The target is the ATP synthase epsilon chain from Clostridia, or possibly one domain of it: MTKVGVFVNSFNLKIVTLDGIEYEGDALSVVARTTSGDVCILKNHANYVAPIEVGKIKIKETDKEKVGACAGGFISVLNNNVRIVATTFEFSEDIDTDRANKAKIKAEKRLLEDKNSKMAEIKLKKALLRLEVSQKK
The starting binder is an antibody Fv, heavy-chain variable domain then light-chain variable domain: VH: EVQLVESGGGLVQPGGSLRLSCAASGFTISDYFIHWVRQAPGKGLEWIGEINPYDGKANVHEKFKDRFTISVDKAKNSAYLQMNSLRAEDTAVYYCTRIISGPHHGYYFDVWGQGTLVTVSS VL: DIQLTQSPSSLSASVGDRVTITCRASESIKIFDLNLLQWYQQKPGKAPKLLIYAASSLQSGVPSRFSGSGSGTDFTLTISSLQPEDFATYYCQQNYIGYTFGQGTKLEIK

The two are predicted to dock like this:
């Protein structure tokens, strides 16, 4: 522990899906997408629960930043503990870009056939997010 | 009305001990980190430490860690600063304060007590 | 600890003047797009009062003549038209690593 302030200003972050724990560690900050835009959580954030949308999850650790694609879920903050429960979650380096591109093309085709398909809009949004996140390594 | 009130300050001899209280009203203390900050006469603000009243875990600046401890009593809705082995340079007004998140993702000390004066006669 | 150095340490000004106060951090206090820097006002015998958080966000109830700017290591508090009630000491404060206050800037009536 060479910097006392870093230890004091971190919180425990856990990201879980039905497949188990996708991330657990100490973070300086996490950013998630809510209906009102991005929310940035630091150590002293008040207790909070919100649904999160299809969007990026950005994590600041002491020495690095990580980004992942989240397909929705919720975020909770309870007394210096932050949990994200996600339907799916992938870090940028784990994304299969070929599969994401195929999903994009399929959703675009369905929207040409039915421009009001909410399912196709959601699938397109997920595919575009995964492609965007995969480029950030 | 949300309030913090410090008490327990006074005159103490070098080497002595003193316990400061921080009573919260208008909110439940266990929902927020409570911080202690001091200010020597004519000087600037100096952070001492914090406590998470939910689990009682405190972090005290390395400068004070061997002499000062921070604790909480949820039943009394209060936090405490125990000061031991006091020195003349510990003479200051001692504040307790609460940190909250703002609407634009900022974190800041929003509620401060009035302060309590500790005088350590040399 | 992250050092915060304010300039000037004191200044004298007249009602109506434009005043700027700077705060320089010894290392960046920015996480993503968020600058973890606050400005407080303190009058004698009183606790500090928040003016600005996140470098540039004005606290509710604070007059619009106060503004904050800067990013990373260099930050500025500006009072666009000084009022009699603005004579006080001003502190910057960071909470990126630990909690540190600048040494203060005393603003006096000329």
């Amino acid at each position: 522990m060479t910097k006392v302030g870093v230890f004091v200003n971190s919180f425990n972050l856990k990201i879980v899906t039905l497949d188990g724990i996708e991330y657990e560690g100490d973070a300086l900050s996490v950013v998630a997408r809510t209906t009102s835009g991005d929310v940035c959580i630091l150590k002293n954030h008040a207790n909070y629960v919100a649904p999160i949308e299809v969007g990026k999850i950005k994590i600041k650790e002491t020495d690095k930043e990580k980004v992942g694609a989240c397909a929705g879920g919720f975020i909770s903050v309870l007394n210096n503990n932050v949990r994200i429960v996600a339907t799916t979650f992938e870090f940028s380096e784990d994304i299969d870009t070929d599969r994401a591109n195929k999903a994009k093309i399929k959703a675009e085709k369905r929207l040409l056939e039915d421009k009001n398909s909410k399912m196709a809009e959601i699938k397109l949004k997920k595919a575009l997010l995964r492609l965007e996140v995969s480029q950030k390594k | 009305e949300v309030q913090l009130v410090e008490s327990g300050g006074g005159l103490v001899q070098p080497g002595g001990s003193l316990r400061l209280s921080c009573a919260a009203s208008g909110f439940t203390i266990s929902d927020y980190f409570i911080h202690w900050v001091r200010q020597a006469p004519g000087k600037g603000l100096e952070w001492i430490g914090e406590i998470n009243p939910y689990d009682g875990k405190a972090n005290v600046h390395e400068k004070f860690k061997d002499r000062f401890t921070i604790s909480v009593d949820k039943a009394k809705n209060s936090a405490y600063l125990q000061m031991n082995s006091l020195r003349a340079e510990d003479t200051a007004v001692y504040y307790c304060t609460r940190i909250i998140s703002g609407p634009h993702h900022g974190y800041y000390f929003d509620v401060w007590g009035q302060g309590t004066l500790v005088t350590v006669s040399s | 600890d992250i050092q915060l150095t304010q300039s000037p340490s004191s200044l004298s000004a007249s009602v109506g003047d434009r005043v700027t106060i700077t705060c320089r951090a010894s290392e960046s206090i920015k996480i993503f797009d968020l600058n973890l820097l606050q400005w407080y006002q303190q009058k004698p015998g009183k606790a500090p009062k928040l003016l600005i958080y996140a470098a540039s966000s004005l606290q509710s109830g604070v007059p619009s003549r106060f503004s904050g700017s800067g990013s990373g290591t260099d930050f500025t508090l500006t009072i666009s038209s000084l009022q009699p009630e603005d004579f006080a000491t001003y502190y910057c404060q960071q909470n990126y690593i630990g909690y540190t206050f600048g040494q203060g800037t005393k603003l006096e009536i000329k």

Both structures and binding outcomes here came from computation, not from measurement, and whether any of these designs really binds is unknown. Antibody residues are numbered sequentially along each chain. In ATP synthase, the epsilon subunit belongs to the rotating central stalk.

The site was a patch of strands edged by loops. Target Leu28, Ser29, Val31, Lys58, Ile59 and Lys60 offered a mostly greasy strand surface with lysines around it, and the light-chain covered this with Ile31 and Phe32. Target Asp38 to Leu42 exposed backbone groups, which heavy-chain His105 and Tyr107 reached with side-chain hydrogen bonds. The loop at target Lys43, Asn44 and His45 lay under heavy-chain Phe33, Glu50 and Ile99, with Glu50 forming a salt bridge to Lys43. Light-chain Tyr99 also hydrogen-bonded to Asn44. At the far edge, target Asn9 accepted company from the light-chain backbone at Asn95 and Gly98.

The first mutant combined heavy-chain I99V with light-chain G98R and Y99Q. Ile99 had packed on target Asn44, Gly98 had held Asn9 through its backbone, and Tyr99 had hydrogen-bonded to Asn44. I99V, G98R and Y99Q together: a worse binder, by prediction, so the incumbent stayed. Arg98 gained contacts with the target's Gly5 backbone and Phe7 and kept the Asn9 bond, but Val99 only grazed Asn44 and Gln99 no longer reached it. A likely reason is that the two smaller side chains left Asn44 poorly covered, though the three mutations were not separated.

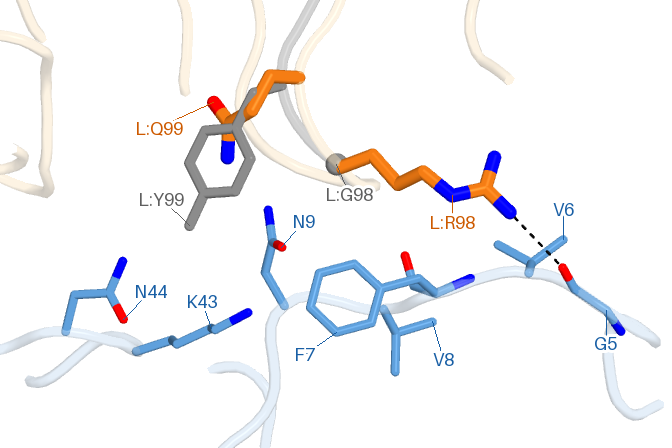
Light-chain G98R and Y99Q near target Phe7, Asn9 and Asn44, with the old side chains gray, the new ones orange and the target blue. Dashes in these pictures mark polar contacts in a single prediction; some don't hold up in repeat predictions, and the text doesn't count them.

The second mutant carried heavy-chain S101I and light-chain G98S. Ser101 had made only light contact with target His45 and Ala46, and Gly98 had its backbone bond to Asn9. The S101I and G98S variant was predicted to be a far weaker binder than the incumbent, which was kept. The model could not place it reliably, so the contacts gave no explanation; the bulk of isoleucine in place of a small serine may have been hard to fit.

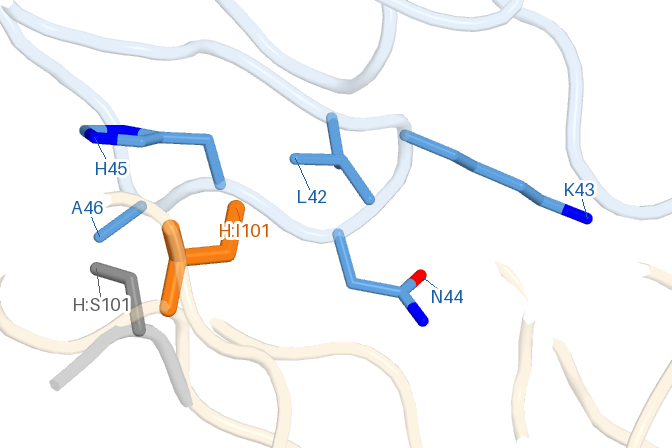
Heavy-chain S101I, laid onto the earlier design's pose, near target Asn44, His45 and Ala46.

Next came heavy-chain F33H with light-chain Y99E. Phe33 had packed on target Lys43, Asn44 and Asn80, while Tyr99 had bonded to Asn44. The prediction placed the F33H and Y99E mutant far below the incumbent, which stood unchanged. Again no trustworthy pose emerged. Histidine is smaller and more polar than phenylalanine, which may have weakened the packing, but the share owed to Y99E is unknown.

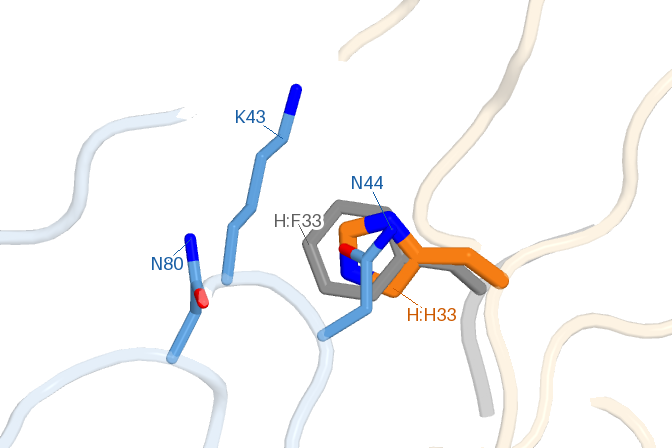
Heavy-chain F33H near target Lys43, Asn44 and Asn80.

The fourth mutant joined heavy-chain Y54W to light-chain L36F and Y99R. Tyr54 had packed on target Asn79, Leu36 on Leu42, and Tyr99 had its bond to Asn44. With Y54W, L36F and Y99R adopted, the binder was expected to hold the target more loosely, and the incumbent remained. Trp54 kept the Asn79 packing and added a hydrogen bond, and Phe36 still covered Leu42. Arg99, however, only brushed Lys43 and Asn44, and the whole pose shifted, costing Phe33 its contact with Lys43, Ile31 its contact with Lys60 and Phe32 its contact with Ile59. Placing a positive arginine beside a positive lysine may have contributed.

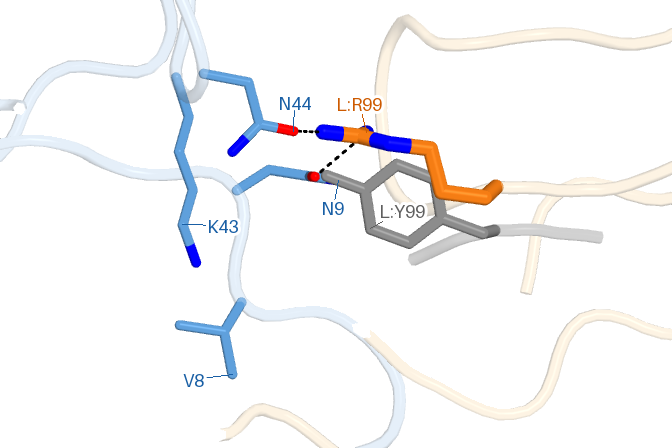
Light-chain Y99R near target Asn9, Lys43 and Asn44.

Heavy-chain H105T and Y107F were then tried with light-chain Y96K. His105 had bonded to the backbone of target Asp38 and Cys40 and packed on Val39 and Cys40. Tyr107 had bonded to the backbone of Cys40 and Leu42 while packing on Leu42, Asn44 and His45, and Tyr96 had packed on Leu28. H105T, Y107F and Y96K: a far worse binder, as modelled, and the incumbent was retained. No dependable pose came back. One plausible reason is that phenylalanine has no hydroxyl, so it could not replace Tyr107's side-chain hydrogen bonds.

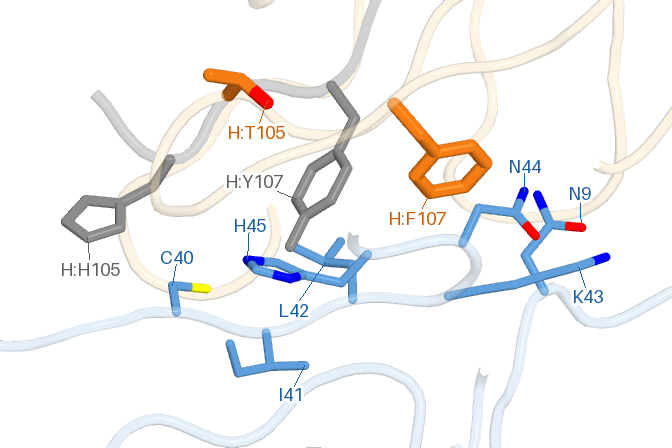
Heavy-chain H105T and Y107F near target Cys40, Leu42, Asn44 and His45.

The sixth mutant held heavy-chain Y54N with light-chain I97V and Y99L. Tyr54 had packed on target Asn79, Ile97 had lightly touched Val6 and Asn9, and Tyr99 had bonded to Asn44. The Y54N, I97V and Y99L variant was predicted to bind more weakly than the incumbent, which was not replaced. Asn54 still packed on Asn79 and Val97 changed little, but Leu99 had no lasting contact with the target. Leucine's side chain cannot hydrogen-bond, which probably explains the lost link to Asn44, if not the whole result.

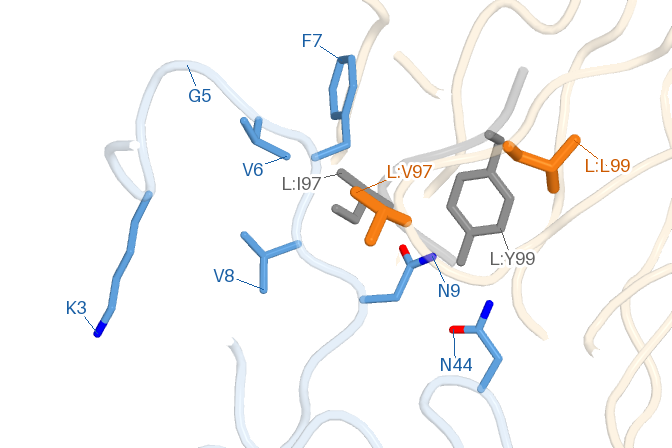
Light-chain I97V and Y99L near target Phe7, Asn9 and Asn44.

Heavy-chain H35Y and light-chain I97Q followed. His35 had barely reached target Asn44, and Ile97 had made only slight contact with Val6 and Asn9. The prediction placed the H35Y and I97Q mutant above the incumbent, and both mutations were carried forward. Tyr35 now hydrogen-bonded to Asn44, and the side chain of heavy-chain Ser101 bonded to the backbone of Ala46; Asn59 lost its packing on Val8. Gln97 still touched the target only lightly. The new polar contact between tyrosine and asparagine is the likelier source of the gain, though the pair was not split.

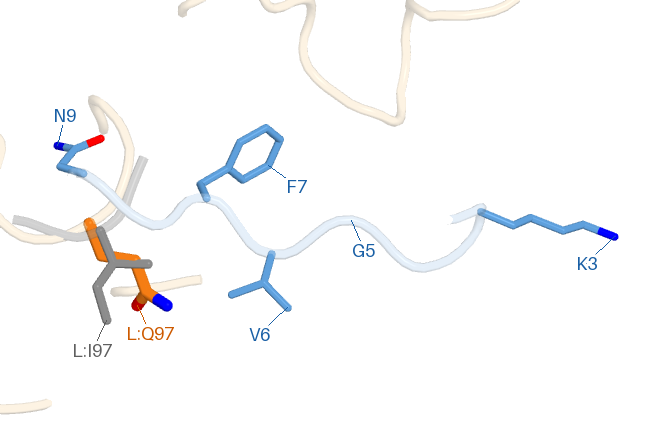
Light-chain I97Q near target Val6, Phe7 and Asn9.

On this new incumbent, light-chain F32Y was paired with Q97L. Phe32 had packed across target Val31, Lys58, Ile59, Lys60 and Glu65, and Gln97 had skimmed Val6, Phe7 and Asn9. With F32Y and Q97L in place, the binder was predicted to grip the target far more loosely, and neither was kept. Tyr32 packed on Val31, Asp38 and Lys58 but left Ile59, Lys60 and Glu65, and the neighboring Ile31 lost Lys60. The added polar hydroxyl may have suited this greasy surface poorly.

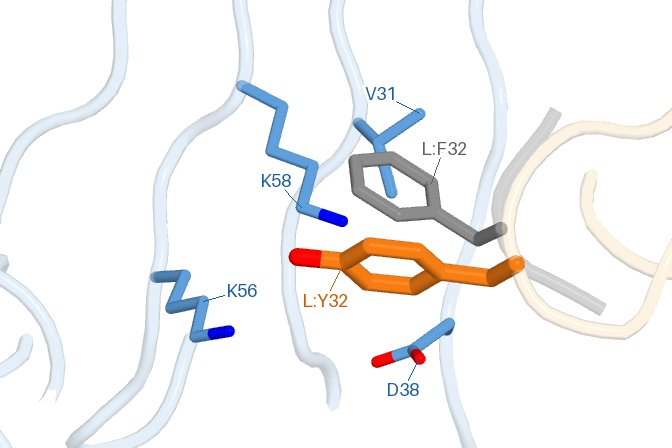
Light-chain F32Y near target Val31, Asp38 and Lys58, with the old binder laid onto the new pose.

The ninth mutant put heavy-chain F33I together with light-chain F32L. Phe33 now packed on target Asn44 and Asn80, and Phe32 had its broad contact from Val31 to Glu65. F33I and F32L: a much worse binder, according to the prediction, so the incumbent held. The model gave no reliable placement. Both mutations exchanged a flat aromatic ring for a smaller aliphatic side chain, which may have cost surface contact on both chains.

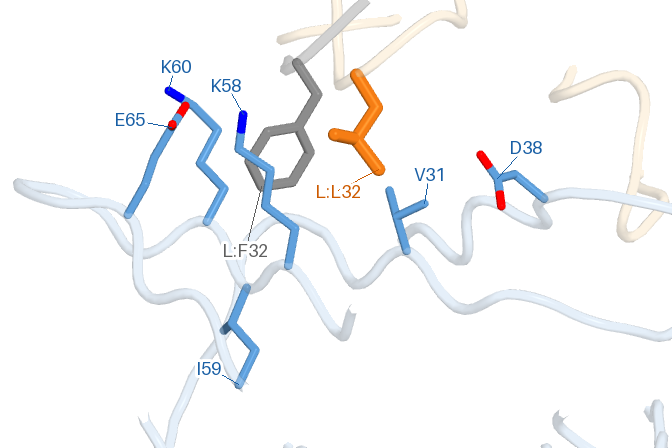
Light-chain F32L near target Val31, Lys58, Ile59, Lys60 and Glu65.

Then heavy-chain I99F was combined with light-chain N95Q and G98H. Ile99 had only grazed target Asn44. Asn95 had bonded to Asn9 through its backbone, and Gly98 had used its backbone to hold both Phe7 and Asn9. The I99F, N95Q and G98H variant was predicted to be a stronger binder than the incumbent, and it took over that place. Phe99 packed on Asn44, Gln95 and His98 kept their backbone bonds to Asn9, and light-chain Tyr96 paired with Asn9 backbone to backbone. The salt bridge from Glu50 to Lys43 was lost. Phenylalanine's larger aromatic surface probably helped at Asn44, but the three mutations share the credit.

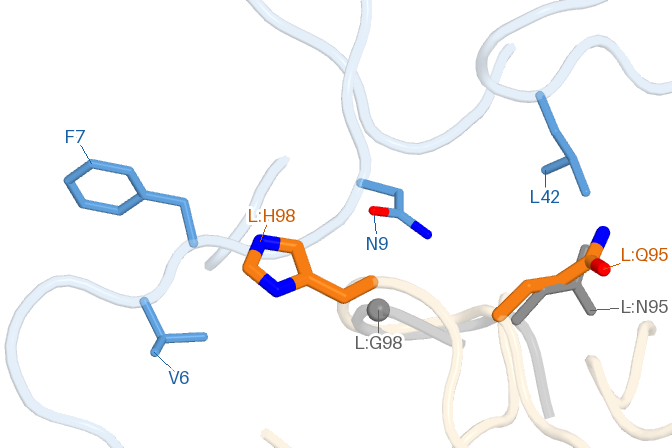
Light-chain N95Q and G98H near target Val6, Phe7 and Asn9.

Heavy-chain F99N and light-chain F32E were tested next. Phe99 had packed on target Asn44, and Phe32 had still covered Val31, Lys58, Ile59, Lys60 and Glu65. The prediction placed the F99N and F32E mutant far below the incumbent, which was left as it was. No firm pose was obtained. A charged glutamate is a poor replacement for a phenylalanine resting on Val31 and Ile59, and this may account for part of the loss.

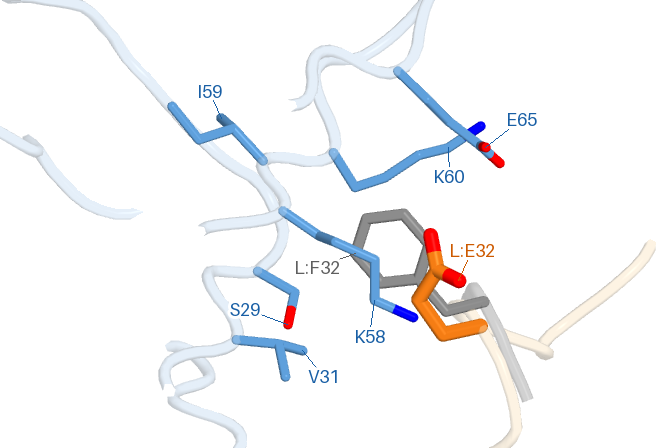
Light-chain F32E, laid onto the earlier design's pose, near target Val31, Lys58, Ile59, Lys60 and Glu65.

The following mutant had heavy-chain F33Y and light-chain F32L. Phe33 had packed on target Asn44, and Phe32 had its usual wide footprint. Once F33Y and F32L were adopted, the binder was expected to hold the target far more loosely, and they were dropped. Tyr33 still packed on Asn44, and heavy-chain His104 gained contacts with Ser36, Asp38 and Val39. Leu32, though, touched only Val31 and Asp38, Ile31 lost Leu28 and Lys60, and Gln95 lost its bond to Asn9. The smaller leucine probably covered too little of the strand surface.

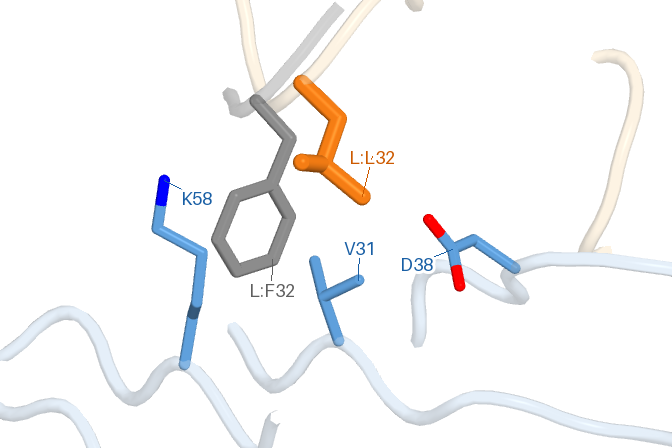
Light-chain F32L near target Val31, Asp38 and Lys58, with the old binder laid onto the new pose.

Heavy-chain F33L and E50T came together in the next mutant. Phe33 had packed on target Asn44, and Glu50 had hydrogen-bonded to the same residue. F33L and E50T: a far worse binder in the prediction, and the incumbent carried on. The pose was too uncertain to read contacts from. Leucine lacks the aromatic ring of phenylalanine, and threonine is shorter than glutamate, so both contacts with Asn44 may have suffered.

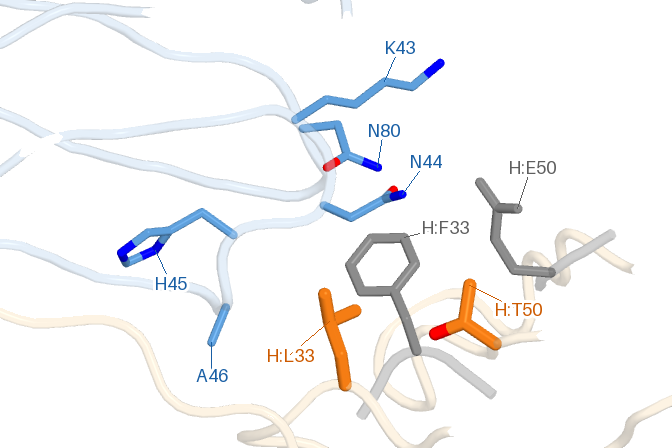
Heavy-chain F33L and E50T near target Lys43, Asn44 and Asn80.

Heavy-chain S101I returned, this time with light-chain L34F. Ser101 had packed on target His45 and bonded through its side chain to the backbone of Ala46, while Leu34 had packed on Cys40. The S101I and L34F variant was predicted to be a far weaker binder than the incumbent, and was not carried forward. Ile101 packed on His45 and Ala46, Phe34 reached Val31 as well as Cys40, and Glu50 regained its salt bridge to Lys43. Yet Tyr96 lost its backbone pairing with Asn9, and isoleucine could not make serine's side-chain hydrogen bond, a likely part of the cost.

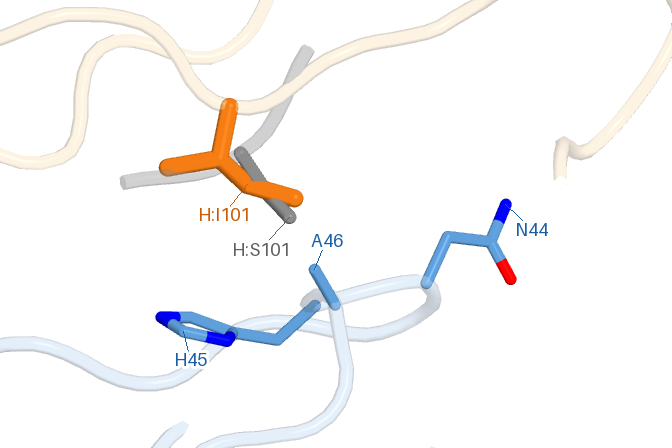
Heavy-chain S101I near target Asn44, His45 and Ala46.

The last mutant brought heavy-chain I100D and G102F. Ile100 had made no lasting contact with the target, and Gly102 had only brushed His45. The prediction placed the I100D and G102F mutant above the incumbent, and both mutations were kept. Asp100 still made no steady contact, but Phe102 packed on Ala46. Ser101 gained backbone bonds to His45 and Ala46, and His104 packed on Ser36. The large phenylalanine probably gave the loop a surface that glycine could not, although I100D was never tested apart from it.

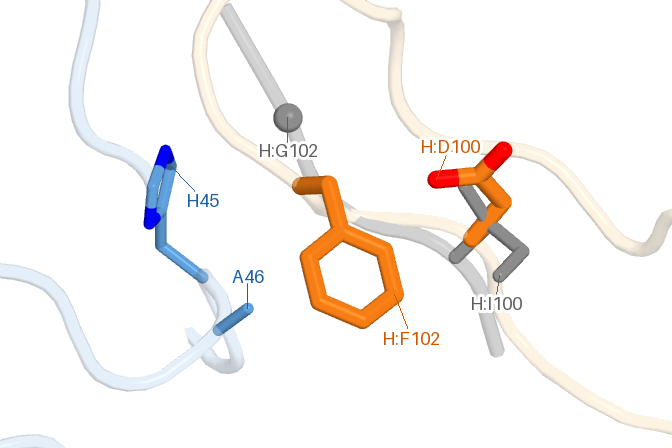
Heavy-chain I100D and G102F near target His45 and Ala46.

This was the overall best design, predicted to bind far better than the start, with a confidently modelled interface: VH: EVQLVESGGGLVQPGGSLRLSCAASGFTISDYFIYWVRQAPGKGLEWIGEINPYDGKANVHEKFKDRFTISVDKAKNSAYLQMNSLRAEDTAVYYCTRFDSFPHHGYYFDVWGQGTLVTVSS VL: DIQLTQSPSSLSASVGDRVTITCRASESIKIFDLNLLQWYQQKPGKAPKLLIYAASSLQSGVPSRFSGSGSGTDFTLTISSLQPEDFATYYCQQQYQHYTFGQGTKLEIK

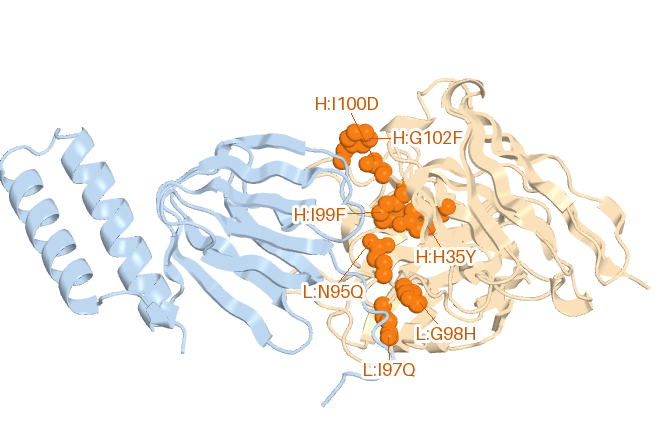
The final complex, with the target pale blue, the binder pale orange and the side chains that differ from the start shown as orange spheres.

For this target, the predictions favored a binder that covers the greasy strand surface and also satisfies the polar loop at Asn44 to Ala46. Light-chain position 32 called for phenylalanine: tyrosine, leucine and glutamate all appeared in far weaker mutants, always beside another mutation. Heavy-chain position 33 looked much the same, since histidine, isoleucine, tyrosine and leucine all featured in large predicted losses, again never alone. Around Asn44, tyrosine at heavy-chain 35 and phenylalanine at 99 came with gains, while valine or asparagine at 99 came with losses.

Heavy-chain position 101 seemed to want a small, polar serine, as isoleucine failed badly with two different partners. Beside it, phenylalanine at 102 suited Ala46. Tyr107 is best kept for its hydrogen bonds to the target's backbone, though its one test was bundled with others. Light-chain positions 95 and 98 met Asn9 through their backbones, and glutamine and histidine there were compatible with a gain. Light-chain Tyr99 is a less certain case: every replacement came in a weaker mutant, yet its bond to Asn44 was absent from the final interface. The predictions therefore advise against trimming or charging the two key phenylalanines, and against putting bulk at Ser101.